Substitutions in a minibinder against an OmpA domain protein

The target is an OmpA domain protein from Gammaproteobacteria.

Target sequence: MQNYTRYLCSLLLVLLLTACQSLPQGFSPQQVRVLQQEGFEPLGEDWVLNLSVLILFGFDEASLNQQSQQEVQRLGRTLLDIGIDKIRIEGHADTIGDPGYNLQLSQQRADAVGREIEAAGMQPSAIQAQGMGSAFPVASNDTLEGRAQNRRVTLIVTP

Starting minibinder sequence, the first template: MSDLEFVRRFKDRLKEIYDEYKERGETEVLELVLGDVNDILGGKEHYESNLRKVKSDLEEYGESGEVDPDVMEEILEAFDEVLEELEQ

All structures and binding outcomes described here come from computational prediction, and none has been measured.

With D36I in place, predicted binding is weaker than for the template. D36, in the binder's second helix, forms salt bridges with target R147 and R151 and packs against target I96 and R147, though it also lies near the like charge of target D94. Isoleucine keeps the packing but cannot pair with the arginines. Elsewhere, binder D57 gains contact with target L144 and binder V33 loses it. The lost polar interactions probably outweigh any relief from repulsion, and the template is unchanged.

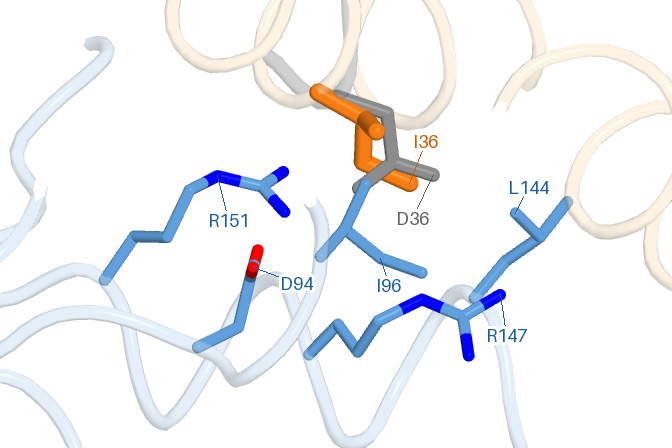
D36I is shown with target D94, I96, L144, R147 and R151, with the old side chain in gray, the new one in orange and target residues in blue. These views use one predicted model apiece and draw its polar contacts as dashes; the text goes by what most predictions agree on, which may be fewer bonds.

According to the prediction, the D36Y mutant binds far worse than the template. It cannot be placed on the target with confidence, so its contacts are unknown. Tyrosine removes the charge that pairs with target R147 and R151, and its large ring may not fit where the short aspartate sits. D36 is retained.

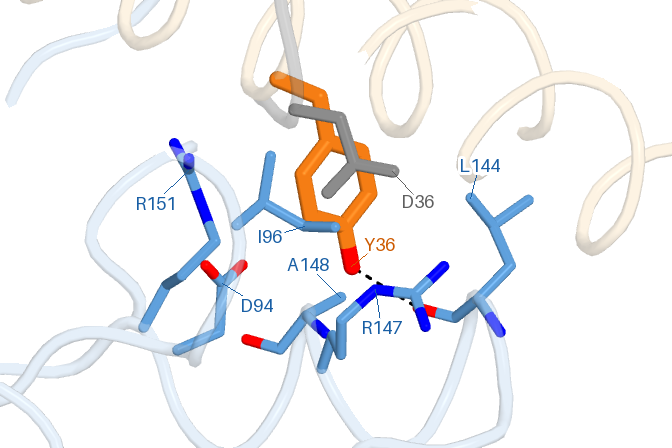
D36Y is shown with target D94, I96, L144, R147, A148 and R151.

The V54Y substitution seems to hurt predicted binding. V54, in the binder's third helix, only grazes target I96 and L144, and tyrosine makes no more than a marginal contact with L144. The surrounding interface shifts: binder K15, N38 and D39 gain contacts with target F59, Y101 and R151, respectively, while binder V33 loses target L144 and binder D36 stops packing against target I96 and R147. The ring may disturb its neighbors without finding a useful surface of its own. The mutant is set aside.

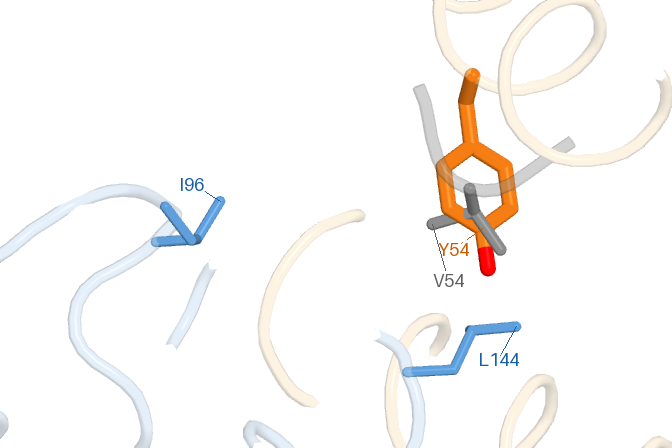
V54Y is shown with target I96 and L144.

The next mutant is L58A, for which computed binding is greatly diminished. L58, also in the binder's third helix, packs against L144 on a target helix. The alanine mutant has no reliable modelled placement. Shortening the side chain to a methyl group plausibly leaves a gap beside L144 or loosens the binder's own helix packing. The template keeps L58.

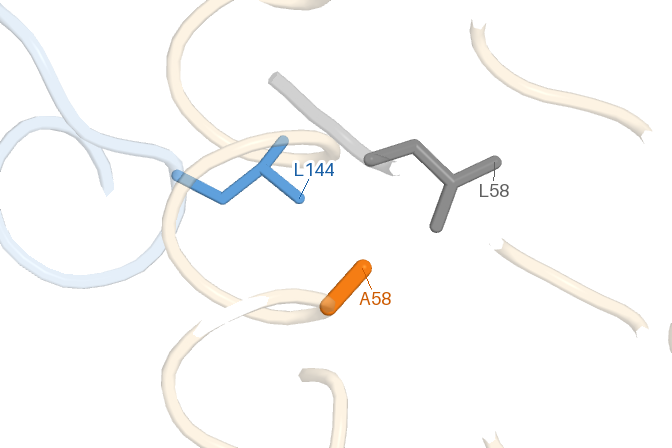
L58A, laid onto the template's pose, is shown with target L144.

With D36S in place, predicted binding is about the same as for the template. Serine replaces the salt bridges to target R147 and R151 with hydrogen bonds and puts no charge beside target D94. Binder K11, K53 and D57 also gain contacts with the target's F59 backbone, I96 and L144, respectively. Together with the isoleucine and tyrosine results, this suggests that the position needs a small polar group able to engage the arginines, and that a charge is optional. With no gain, D36 stays.

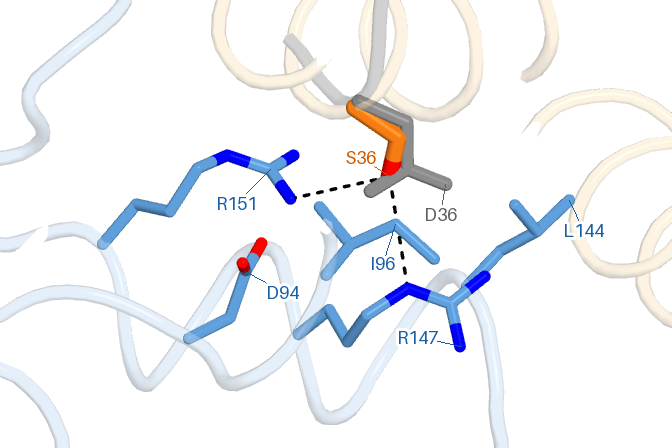
D36S is shown with target D94, I96, L144, R147 and R151.

Versus the template, M72E is predicted to bind better. The position lies in the binder's fourth helix, and neither methionine nor glutamate makes a lasting contact with the target. Elsewhere, binder K11 gains a hydrogen bond to the backbone of target F59, and binder K53 and V54 pack against target I96. The effect is presumably indirect, and the contacts do not show how it arises. The M72E mutant becomes the template.

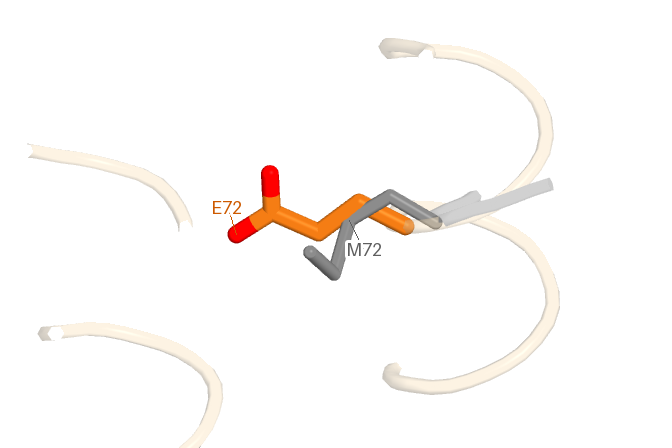
M72E is shown, with no target residue near enough to be drawn.

Once D57M is introduced, binding is expected to fall far below that of the template. D57, in the binder's third helix, packs against target L144 and forms a salt bridge with target R147. Methionine packs against both and reaches target D142, but the ion pair is gone. Binder V33 loses target L144 and binder K53 moves away from target I96 and R147, while binder K15 gains target F59. The likely lesson is that nonpolar contact cannot replace a carboxylate facing this arginine. D57 is retained.

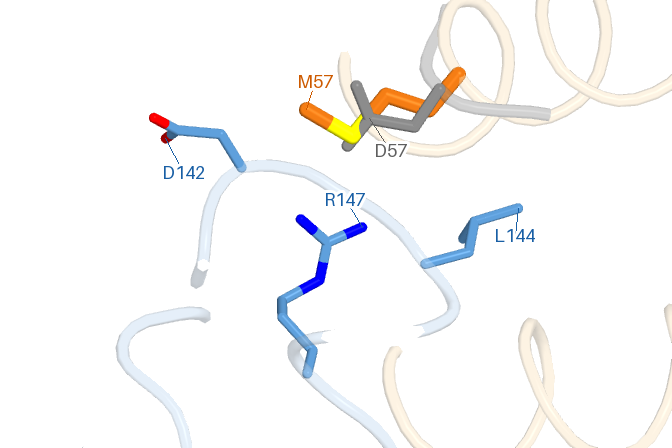
D57M is shown with target D142, L144 and R147.

According to the prediction, the V54D mutant binds about as well as the template. Binder V54 now packs against target I96, and aspartate exchanges that contact for a salt bridge with target R147. Binder K53 and D57 lose their packing against target I96 and L144, respectively. The new ion pair appears to offset these losses, so the position tolerates a small side chain of either character, in contrast to tyrosine. The substitution is not carried forward.

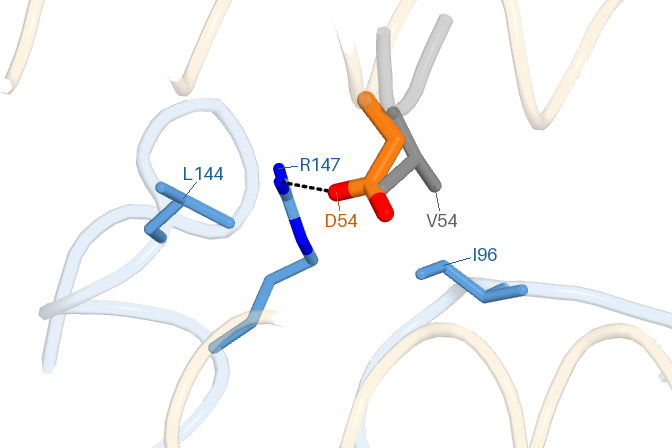
V54D is shown with target I96, L144 and R147.

The L58R substitution seems to make little difference to predicted binding. In the current template binder L58 only brushes target L144, whereas arginine packs against it, and binder K53 and V54 lose contact with target I96. Arginine's aliphatic stem can stand in for a hydrophobic side chain. Given the alanine result, sufficient length or bulk probably matters more here than leucine itself. The template is unchanged.

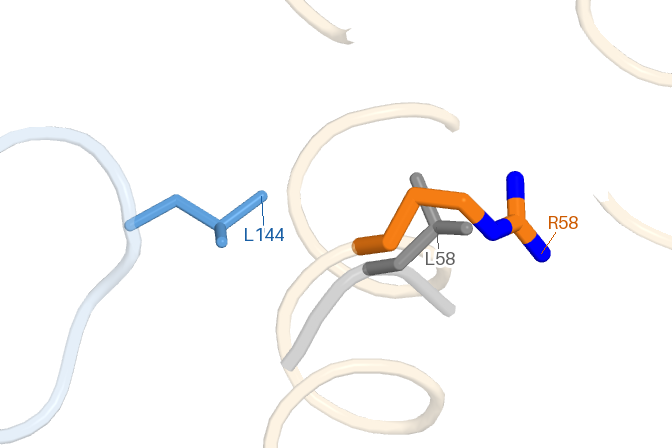
L58R is shown with target L144.

Next is S56E, which leaves computed binding essentially unaffected. This position in the binder's third helix has no stable target contact with either side chain, and binder K53 loses its packing against target I96. The added charge has no evident partner, which fits the neutral outcome. S56 stays.

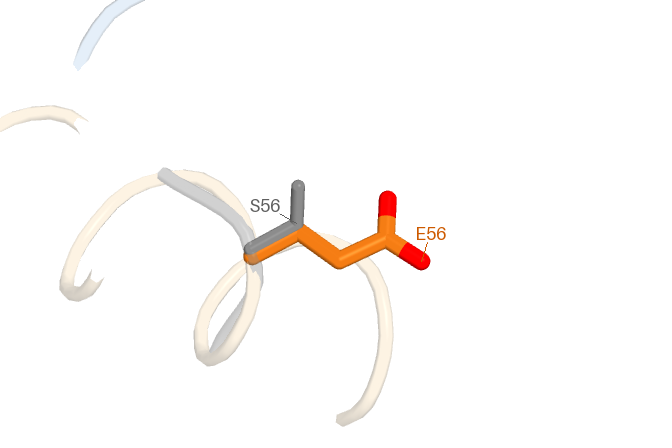
S56E is shown, with no target residue close enough to appear.

With D39T in place, predicted binding is stronger than for the template. D39, in the binder's second helix, packs against target I96 but brings a negative charge close to target D94 in the same loop. Threonine keeps the packing and removes the charge. The mutant improves even though binder K53 and V54 lose contact with I96, so relief of repulsion is the likely cause. Unlike binder D36, this aspartate has no salt bridge to compensate for its proximity to D94. The template is now M72E/D39T.

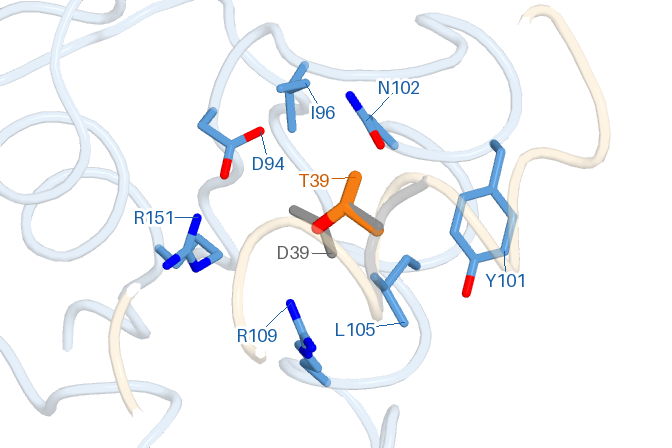
D39T is shown with target D94, I96, Y101, N102, L105, R109 and R151.

Versus the template, I40M is predicted to bind about equally well. Both side chains pack against target I96 from the binder's second helix. In the mutant, binder T39 also packs against and hydrogen bonds to target D94, and the backbone of binder L32 hydrogen bonds to target R151, but these additions bring no overall gain. Either hydrophobic residue appears adequate, and I40 is kept.

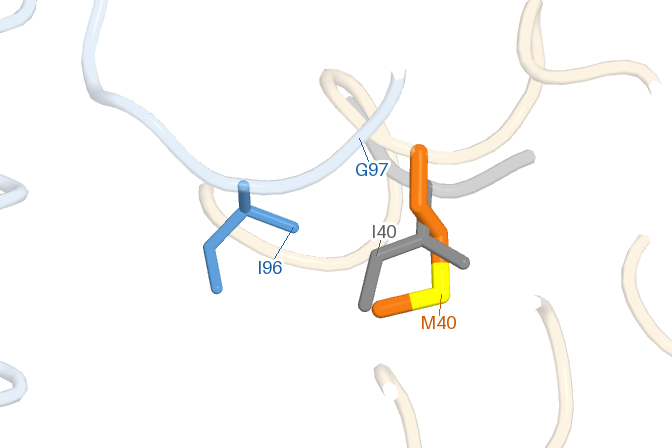
I40M is shown with target I96 and G97.

Once L32M is introduced, binding is expected to stay level with the template. L32, in the binder's second helix, packs against target L144 and E145. Methionine keeps these contacts, extends to target A148 and makes a backbone hydrogen bond to target R151, while binder D57 loses its packing against L144. Leucine may already cover the useful part of this surface. The substitution is not adopted.

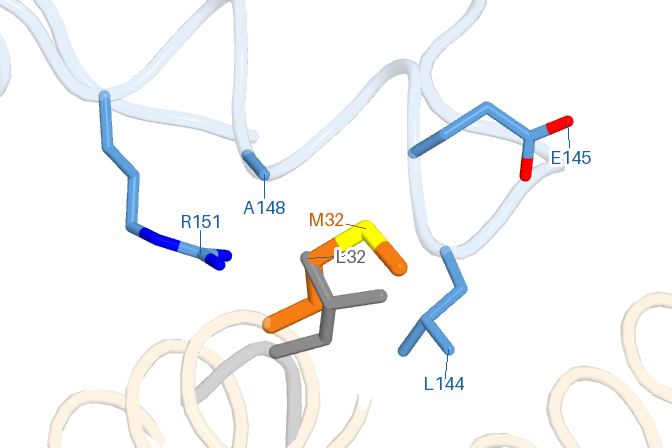
L32M is shown with target L144, E145, A148 and R151.

According to the prediction, the N38S mutant binds better than the template. N38, in the binder's second helix, hydrogen bonds to the backbone of F59 in a target loop, and serine preserves that bond. Binder K53 and V54 regain contact with target I96, while binder D36 loses it. The shorter side chain may let the binder seat more favorably, although the contacts alone do not settle the cause. The template becomes M72E/D39T/N38S.

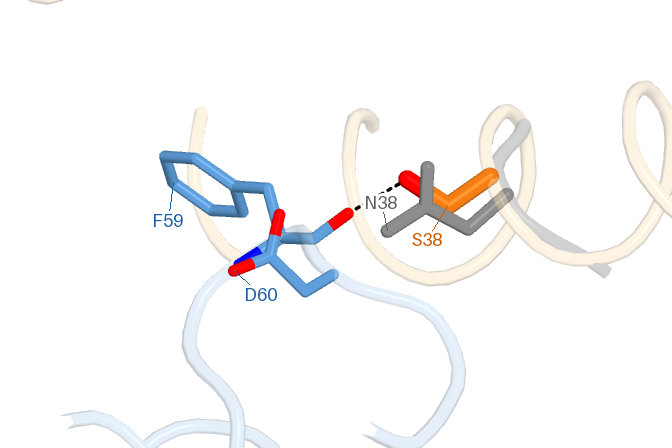
N38S is shown with target F59 and D60.

The Y47L substitution seems to leave predicted binding where it is. Neither residue at this position in the binder's third helix makes a persistent target contact, which is consistent with the lack of effect. Y47 is retained.

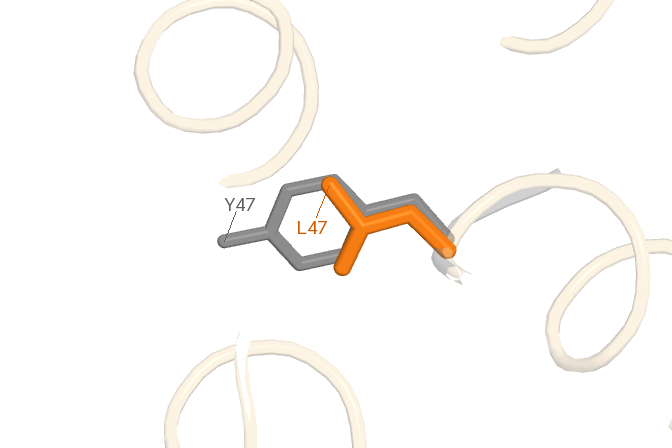
Y47L is shown, with no target residue within drawing range.

The best design overall is M72E/D39T/N38S. It is predicted to bind far better than the starting minibinder, and its interface is modelled with confidence.

Final sequence: MSDLEFVRRFKDRLKEIYDEYKERGETEVLELVLGDVSTILGGKEHYESNLRKVKSDLEEYGESGEVDPDVEEEILEAFDEVLEELEQ

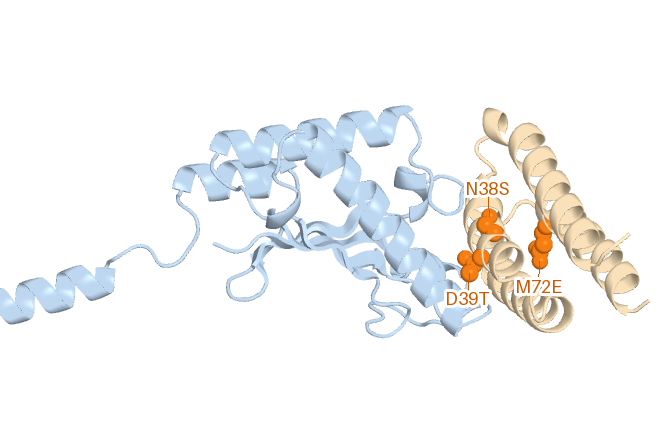
The whole final complex is shown with the target in pale blue, the binder in pale orange and the side chains that differ from the start as orange spheres.

The predictions favor a binder that covers three hydrophobic target residues, F59, I96 and L144, while supplying polar partners to target R147 and R151. Binder K15, Y18 and L34 pack around F59, and K11 and S38 hydrogen bond to its backbone, with serine preferred to asparagine at 38. Binder T39, I40, K53 and V54 meet I96, and binder L32, V33, D57 and Y61 meet L144. Leucine or methionine serves at binder position 32, and isoleucine or methionine at 40. Facing the arginines, the predictions favor aspartate at binder position 57 and a small polar residue, aspartate or serine, at 36. Position 39 does better with neutral threonine, position 58 with a sizable side chain such as leucine or arginine, and position 72, away from the interface, with glutamate.

The predictions argue against hydrophobic replacements at binder positions 36 and 57, tyrosine at 36 or 54, alanine at 58, and an uncompensated negative charge beside target D94. Additional contacts alone do not reliably improve computed binding, and the gains at the interface come from small polar side chains that preserve an existing interaction.